Q: The target is malate dehydrogenase, with this sequence: KMGEGVMGMSYTNTSPLVVPTRAKECTLGTNPISVSAPANNGDSFVLDMATSAVALGKVELHHRQGNSIPEGWGCDSSGKLSTDPAKVLEGGGLVPIGGSEATGGYKGYGLGMMVEIFCGILAGAQYSNKIRVWKVTDKVANLGQCFVALNPKCFAPNFQDRMSDLLHIHRNLEPVS

The starting minibinder is: EEPPVLIYFTNTEEQLEEALEELLELGPALEVFASILDSDDDDDDDDAGEIIRRVRARAAARR

Predicted complex (target, then binder):
Amino acid sequence: KMGEGVMGMSYTNTSPLVVPTRAKECTLGTNPISVSAPANNGDSFVLDMATSAVALGKVELHHRQGNSIPEGWGCDSSGKLSTDPAKVLEGGGLVPIGGSEATGGYKGYGLGMMVEIFCGILAGAQYSNKIRVWKVTDKVANLGQCFVALNPKCFAPNFQDRMSDLLHIHRNLEPVS
Amino acid sequence: EEPPVLIYFTNTEEQLEEALEELLELGPALEVFASILDSDDDDDDDDAGEIIRRVRARAAARR
């Protein structure tokens, strides 16, 4: 055991539900990323996010409720952004974080692809639209994961103090009116 | 002597379980490893999710 907090990162690929920016086929999963960085007194920074704009379940909930979805969550079968949950669920897909290309969707695509490279390519698992096909035929290495544990004592000093200072700065910013 | 960085790549149930057991012993901040794999954002049964729940249960029992 290290005796002090450890910084962690994790990645996994998932079944393809996300249509890459400028495309119309689901070829990436929601491909989540996590980061945990300890600060003082049990405090921490935690990021736990999909690289898709939303979870599929949120689109399904809006559909069930008869509500539209925000623009930038999903697209129809032609790859066009849609606020109609039925079109997203029926032949469409989720889109990467960022929404349209003009609003930065290619950045979410890049993050999703990075995860796919770590978890599909480096980990030796299935990847992209091969996951859907191979899952039906049942194979041992269908999805992959990548985990990183970092010992802050081996790097710049005072990690937890500096983490607490960073968090304090951001938590005390004046909000917009 | 502990290394500055440990990196695990897993693509089997056994590899994942072994990696998670080692990582979760490093501290409570590492519970995020389990949470990322315990997502229910699709409806596929995921062997990773079951493994995570099992490892979490063993960790809780040791407390």

A: All structures and binding effects discussed here are inferred by computation rather than observed.

Q: The binder's Pro28 sits in a loop, with no steady target contact. Can the Pro28Ala mutant out-bind the starting design?

A: Yes, it is predicted to, and it becomes the current lead. Ala28 has no steady contact either, but binder Leu23 gains target Ala149, binder Ile36 trades target Ser34 for Thr12, and binder Phe33 leaves target Gly8 and Met9. Removing proline's rigid ring may let the neighbouring helices settle differently.

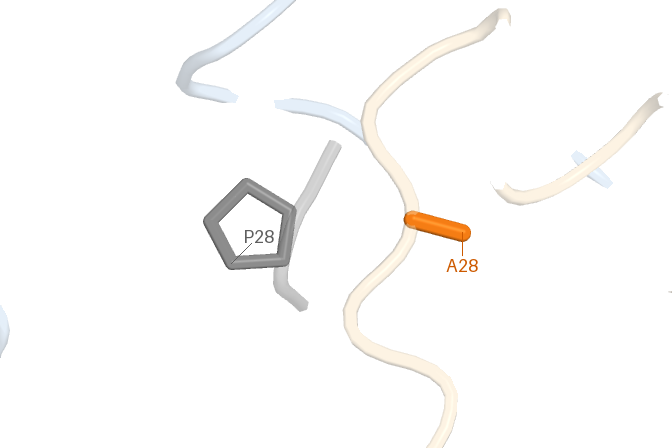
Pro28Ala, with the old binder laid onto the new pose, the old side chain gray and the new orange; target residues, blue in close-ups, are too distant to appear. These views use one predicted model apiece and draw its polar contacts as dashes; the discussion ignores those that don't recur across predictions.

Q: The binder's loop residue Asp43 has no lasting partner on the target. Is Asp43Ser predicted to strengthen or weaken binding?

A: Neither; predicted binding stays about the same, so the current lead stands. Ser43 also finds no partner, which may explain the tie, although binder Leu23 loses target Ala149.

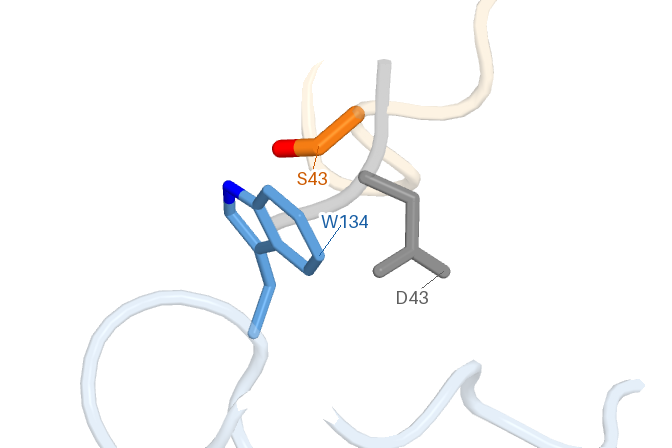
Asp43Ser, with target Trp134.

Q: Binder Pro4, in a loop, forms a backbone hydrogen bond with target Asn151 and rests against Cys154 and Phe155. Binder Phe33, in the second helix, meets target Ser10 and Phe147. Does Pro4Lys + Phe33Tyr improve binding, or is it a liability?

A: It's a predicted liability and is dropped. Both new residues keep the old partners, so the contacts don't explain the loss, and neither change can be singled out.

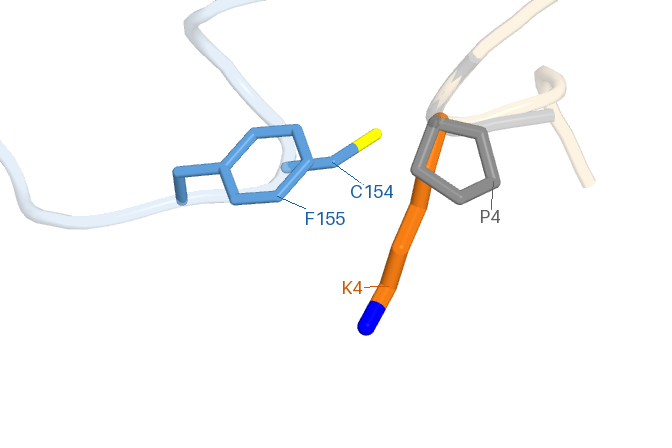
Pro4Lys, with target Cys154 and Phe155.

Q: Tyr8, on the binder's strand, meets target Phe147 through packing and a backbone hydrogen bond, while binder loop residue Asp42 hydrogen-bonds to target Ser15. Does Tyr8Leu + Asp42Glu help or hurt?

A: Neither, by prediction, so the current lead stays. Leu8 loses the packing but keeps the backbone bond, perhaps the more important part. Glu42 instead hydrogen-bonds to target Asn142 and lies against Leu143.

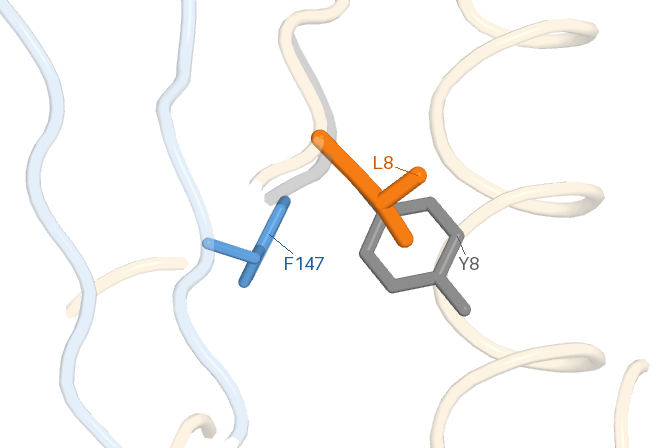
Tyr8Leu, with target Phe147.

Q: Phe9, on the binder's strand, nestles among target Phe118, Leu122, Ala123 and Cys146. Binder loop residue Gly27 grazes target Gly3 and Val6. Phe9Thr + Gly27Gln: keep or toss?

A: Toss; modelled binding worsens. Thr9 retains only target Leu122 and Ala123, and Gln27 brushes target Glu4. The binder shifts, and its Val5, Ile7 and Leu23 lose some packing. Threonine is probably too small for this hydrophobic patch, though Gln27 may contribute.

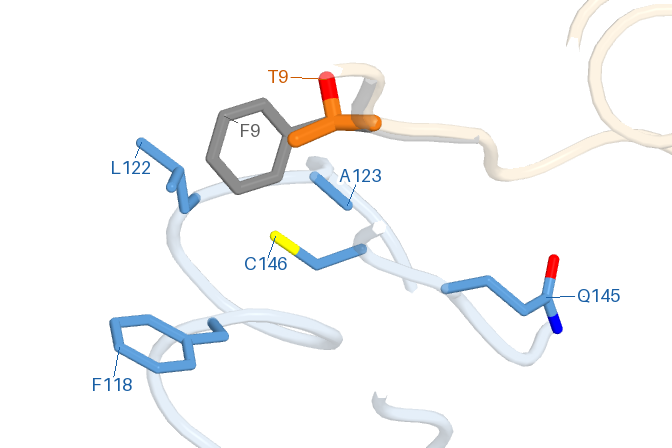
Phe9Thr, with target Phe118, Leu122, Ala123, Gln145 and Cys146.

Q: Binder Asp42 hydrogen-bonds to target Ser15. What happens to binding when that loop carries Asp42Ser?

A: Predicted binding stays level, and the change is not kept. Ser42 gives up the bond and only skims target Lys139, suggesting that the bond adds little.

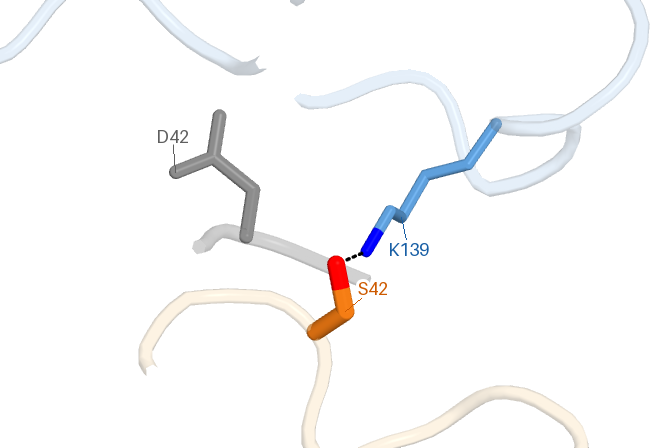
Asp42Ser near target Lys139, with the old binder laid onto the new pose.

Q: Binder Phe33 lies against target Ser10 and Phe147. Can the Phe33Ser mutant out-bind the current lead?

A: No, it is predicted to fall short. Ser33 hydrogen-bonds to target Asp48, and the binder moves, gaining hydrogen bonds through its backbone while its Val32 and Ile36 lose packing. The new polar contacts apparently cannot replace a ring that seats the second helix.

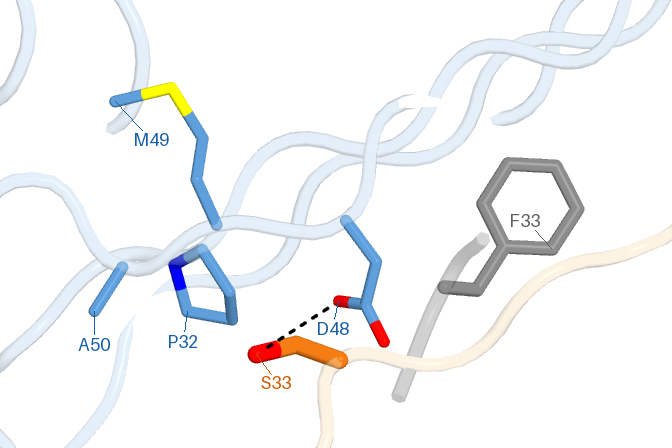
Phe33Ser with target Pro32, Asp48, Met49 and Ala50, the old binder overlaid on the new pose.

Q: Ser35, in the binder's second helix, hydrogen-bonds to target Asp48, and binder loop residue Asp41 just reaches target Ser15. Is Ser35Val + Asp41Glu predicted to strengthen or weaken binding?

A: Predicted to weaken it greatly. Val35 presses against Asp48 without the bond, Glu41 has no steady contact, and binder Leu23 loses target Ala149. Replacing a hydroxyl with a nonpolar group beside a carboxylate is a plausible cause, though the changes are not separated.

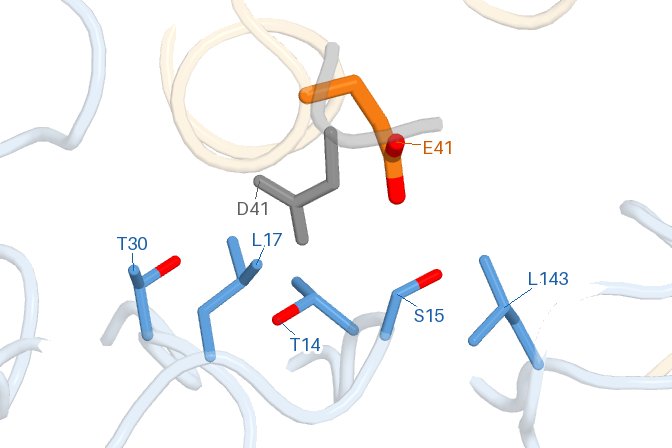
Asp41Glu, with target Thr14, Ser15, Leu17, Thr30 and Leu143.

Q: Leu6, on the binder's strand, pairs backbones with target Ala149. Asp40, ending the binder's second helix, has no steady contact. Does Leu6Tyr + Asp40Ala improve binding, or is it a liability?

A: It improves predicted binding, and both changes join Pro28Ala in the current lead. Tyr6 keeps the backbone bond, and Ala40 settles against target Thr12 and Gln145. Binder Leu37 gains target Phe147 as binder Tyr8 stops packing there, and binder Val5 loses target Phe155. Uncharged alanine may let the helix approach, and tyrosine suits strands, but the credit cannot be divided.

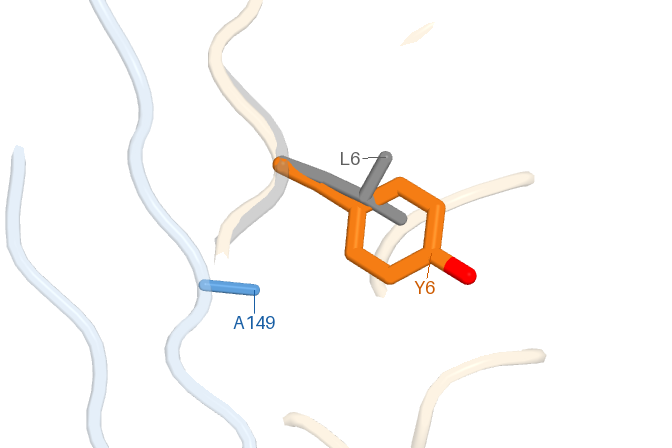
Leu6Tyr, with target Ala149.

Q: Binder Ala28 lightly touches target Gly3 and Val6, and binder Ala40 meets target Thr12 and Gln145. Does Ala28Glu + Ala40Trp help or hurt?

A: It hurts computed binding, so both alanines stay. Glu28 rests on target Val6 and hydrogen-bonds to Ser36. Trp40 keeps Gln145 but loses Thr12, and binder Leu37 leaves target Phe147. Tryptophan may be too bulky here, although the glutamate could also carry a cost.

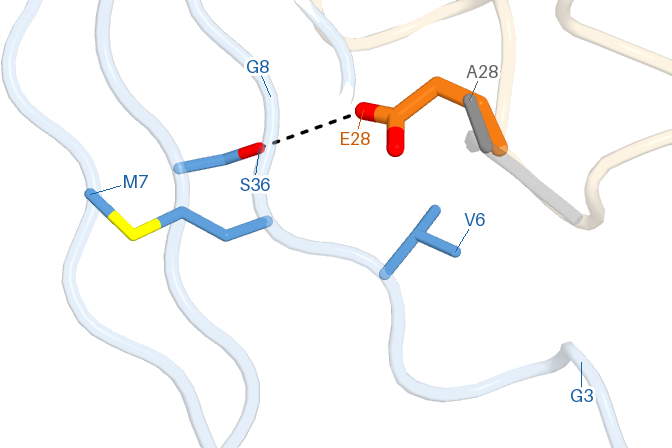
Ala28Glu, with target Gly3, Val6, Met7, Gly8 and Ser36.

Q: Val55, in the binder's third helix, makes no regular contact with the target. Val55Ala: keep or toss, binding-wise?

A: Toss; predicted binding worsens. Ala55 is also off the interface, yet binder Leu16 loses target Gln145 and binder Leu37 loses target Phe147. Valine may support the fold that positions those helices.

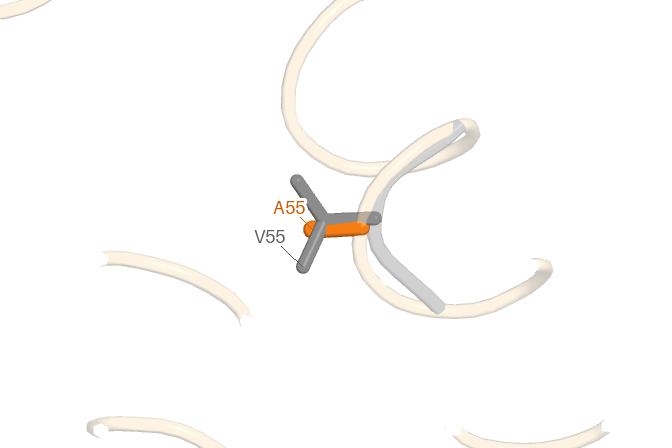
Val55Ala, with no target residue near enough to draw.

Q: Binder Ala28 skims target Gly3 and Val6, while binder Phe33 covers target Ser10 and Phe147. What happens to binding with Ala28Leu + Phe33Arg?

A: It is predicted to deteriorate sharply. Leu28 reaches target Val6 and Gly8, but Arg33 finds no stable partner. The binder shifts, and its Val32 and Ile36 lose packing. This resembles Phe33Ser, making the missing ring the likelier cause.

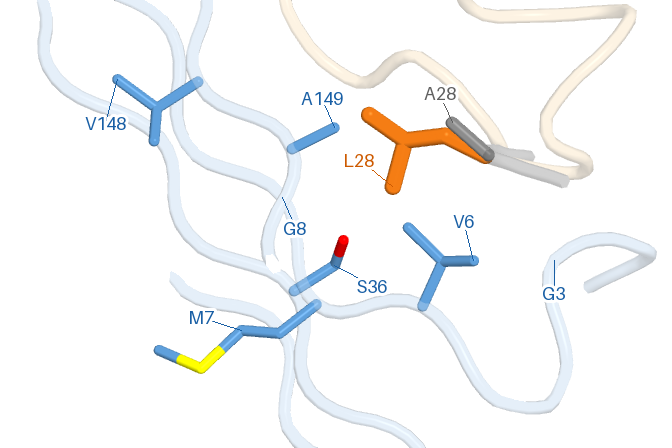
Ala28Leu, with target residues including Gly3, Val6, Gly8 and Ser36.

Q: Leu23, in the binder's first helix, touches target Phe147, and Val32, in its second, touches target Ser36. Can Leu23Asp + Val32His out-bind the current lead?

A: No, it falls far short in the prediction. No reliable bound arrangement emerges, so new contacts cannot be described. Burying aspartate's charge against Phe147 would probably be costly, but the histidine may matter too.

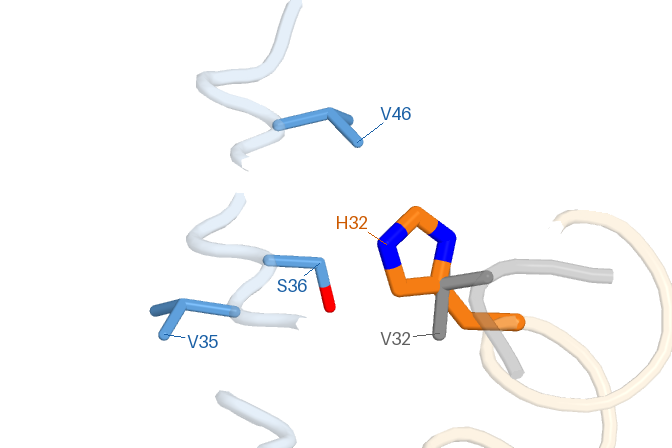
Val32His with target Val35, Ser36 and Val46, the mutant laid onto the earlier design's pose.

Q: Leu16, in the binder's first helix, leans on target Gln145 and Phe147, and binder Phe33 on target Ser10 and Phe147. Is Leu16Val + Phe33Arg predicted to strengthen or weaken binding?

A: Predicted to weaken it severely. Val16 keeps its partners, while Arg33 again has none. The binder is displaced, and its Ile36 and Leu37 lose packing. A charged side chain seems ill-suited to position 33, though neither arginine mutant isolates it.

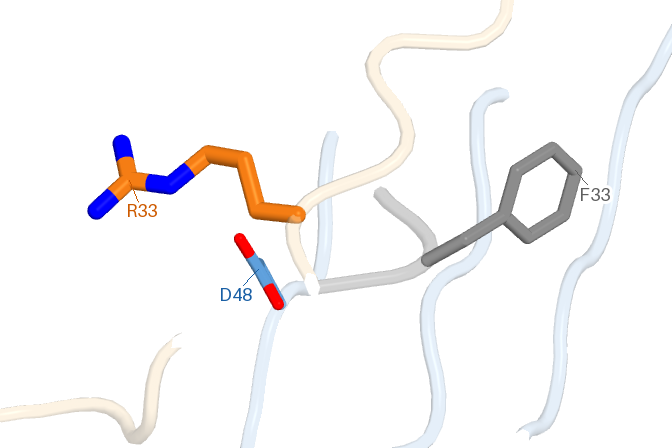
Phe33Arg with target Asp48, the old binder overlaid on the new pose.

Q: Binder Pro4 engages target Asn151, Cys154 and Phe155, and binder Phe9 meets target Phe118, Leu122, Ala123 and Cys146. Does Pro4Tyr + Phe9Ile improve binding, or is it a liability?

A: It's a liability in the model. Tyr4 preserves proline's contacts, but Ile9 loses Phe118 and Cys146, as threonine does. Binder Ile7 leaves target Val148, and binder Asn11 loses its hydrogen bond to target Gly124. Position 9 may need phenylalanine's reach as well as its hydrophobicity, though replacing the proline could also hurt.

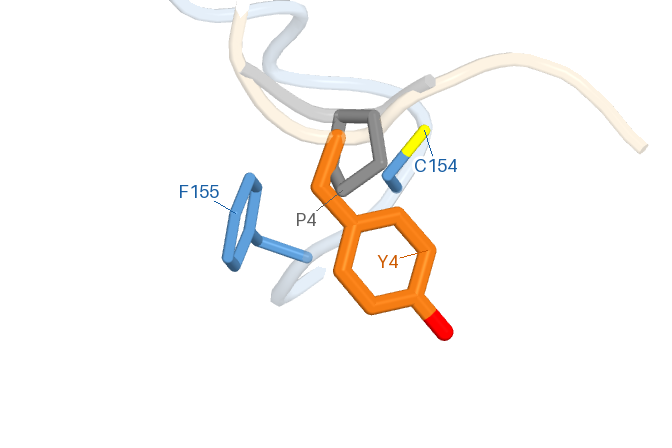
Pro4Tyr, with target Cys154 and Phe155.

Q: Binder Tyr6 holds target Ala149 through a backbone hydrogen bond. Does Tyr6Ser help or hurt?

A: It is expected to hurt. Ser6 keeps the bond, but binder Leu16 and Ala40 lose target Gln145, and binder Leu37 loses target Phe147. A large side chain here may brace the binder's helices against its strand.

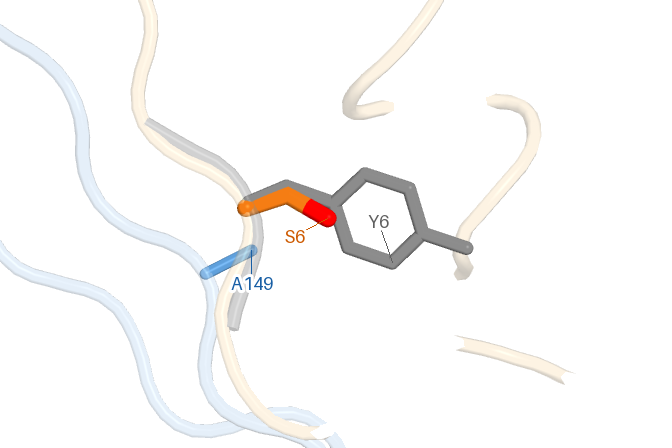
Tyr6Ser, with target Ala149.

Q: Binder Ala28 grazes target Gly3 and Val6, and Leu37, in the binder's second helix, rests on target Phe147. Ala28Asp + Leu37Gln: keep or toss?

A: Toss; computed binding is far worse. Neither new residue has a steady contact. The binder shifts, its Ser35 loses the bond to target Asp48, and its Ile36 and Ala40 lose some packing. Polar glutamine may unseat the helix, or aspartate may disturb the loop before it.

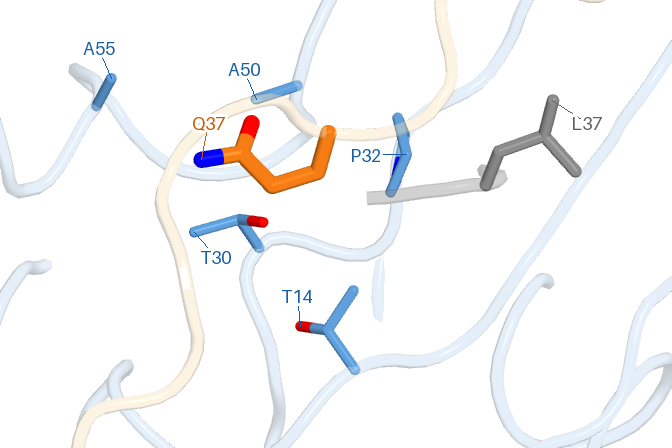
Leu37Gln with target Thr14, Thr30, Pro32, Ala50 and Ala55, the old binder laid onto the new pose.

Q: Val5, on the binder's strand, touches target Leu150. What happens to binding when the binder carries Val5Ile?

A: It probably stays level, by prediction, so valine remains. Ile5 additionally reaches target Phe155, and binder Asp43 forms a salt bridge with target Arg132. Either branched hydrophobic residue seems adequate, and the added contacts bring no clear gain.

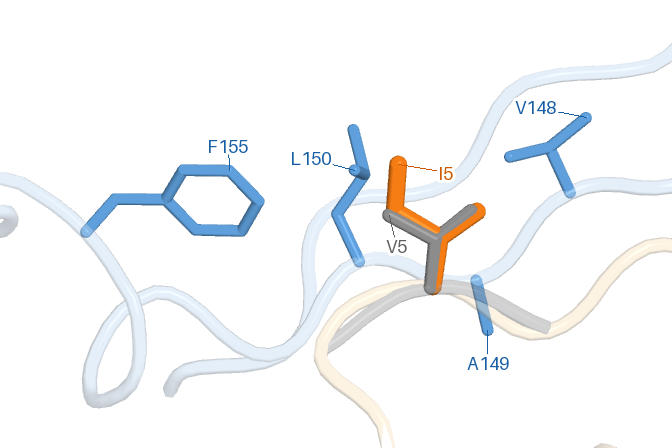
Val5Ile, with target Val148, Ala149, Leu150 and Phe155.

Q: In the current lead, loop residue Asp43 has no steady target contact. Can Asp43Glu out-bind that design?

A: No, the prediction is a tie. Glu43 keeps the charge and likewise lacks a partner, so its extra length apparently offers nothing.

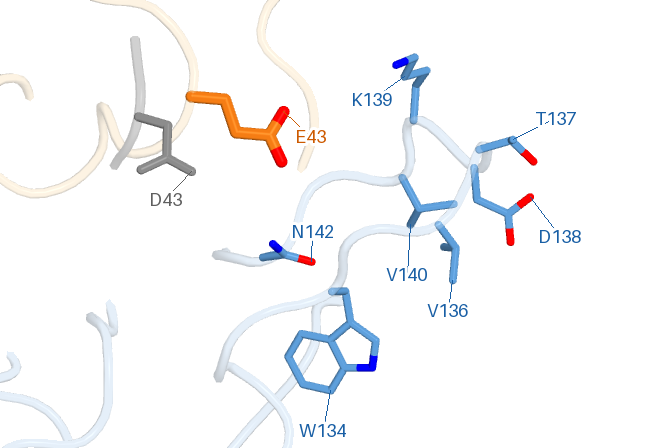
Asp43Glu, with target residues including Trp134, Lys139 and Asn142.

Q: Which design comes out best overall?

A: The one carrying Leu6Tyr + Pro28Ala + Asp40Ala. It is predicted to bind far better than the start, with a confidently modelled interface.

Its sequence is: EEPPVYIYFTNTEEQLEEALEELLELGAALEVFASILDSADDDDDDDAGEIIRRVRARAAARR

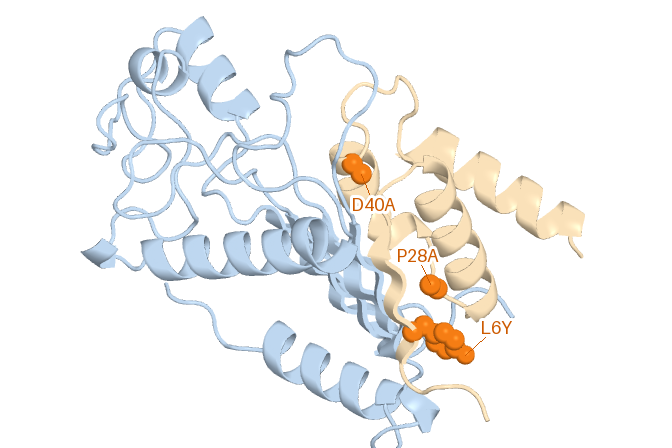
The final complex, with the target pale blue, the binder pale orange and the side chains that differ from the start as orange spheres.

Q: What does this target want from a binder?

A: The predictions favor a strand that pairs with the target's own, with binder positions 4, 6, 8 and 10 bonding to the backbone of target Asn151, Ala149, Phe147 and Gln145. Along it, they favor phenylalanine at 9 for the patch around target Phe118, tyrosine over serine at 6, and valine or isoleucine at 5.

They also favor hydrophobic helix faces, with binder Leu16, Leu20, Leu23, Phe33 and Leu37 surrounding target Phe147, and binder Ile36 covering target Ser10 through Thr12. Binder Ser35 offers a hydroxyl to target Asp48. Alanine suits binder positions 28 and 40, and binder Val55 seems to matter from outside the interface.

They argue against shrinking the binder's Phe9 or Phe33, placing polar or charged groups around target Phe147, and adding bulk at binder position 40, although much of that evidence comes from paired changes. The changes tried at binder loop positions 42 and 43 leave predicted binding about the same.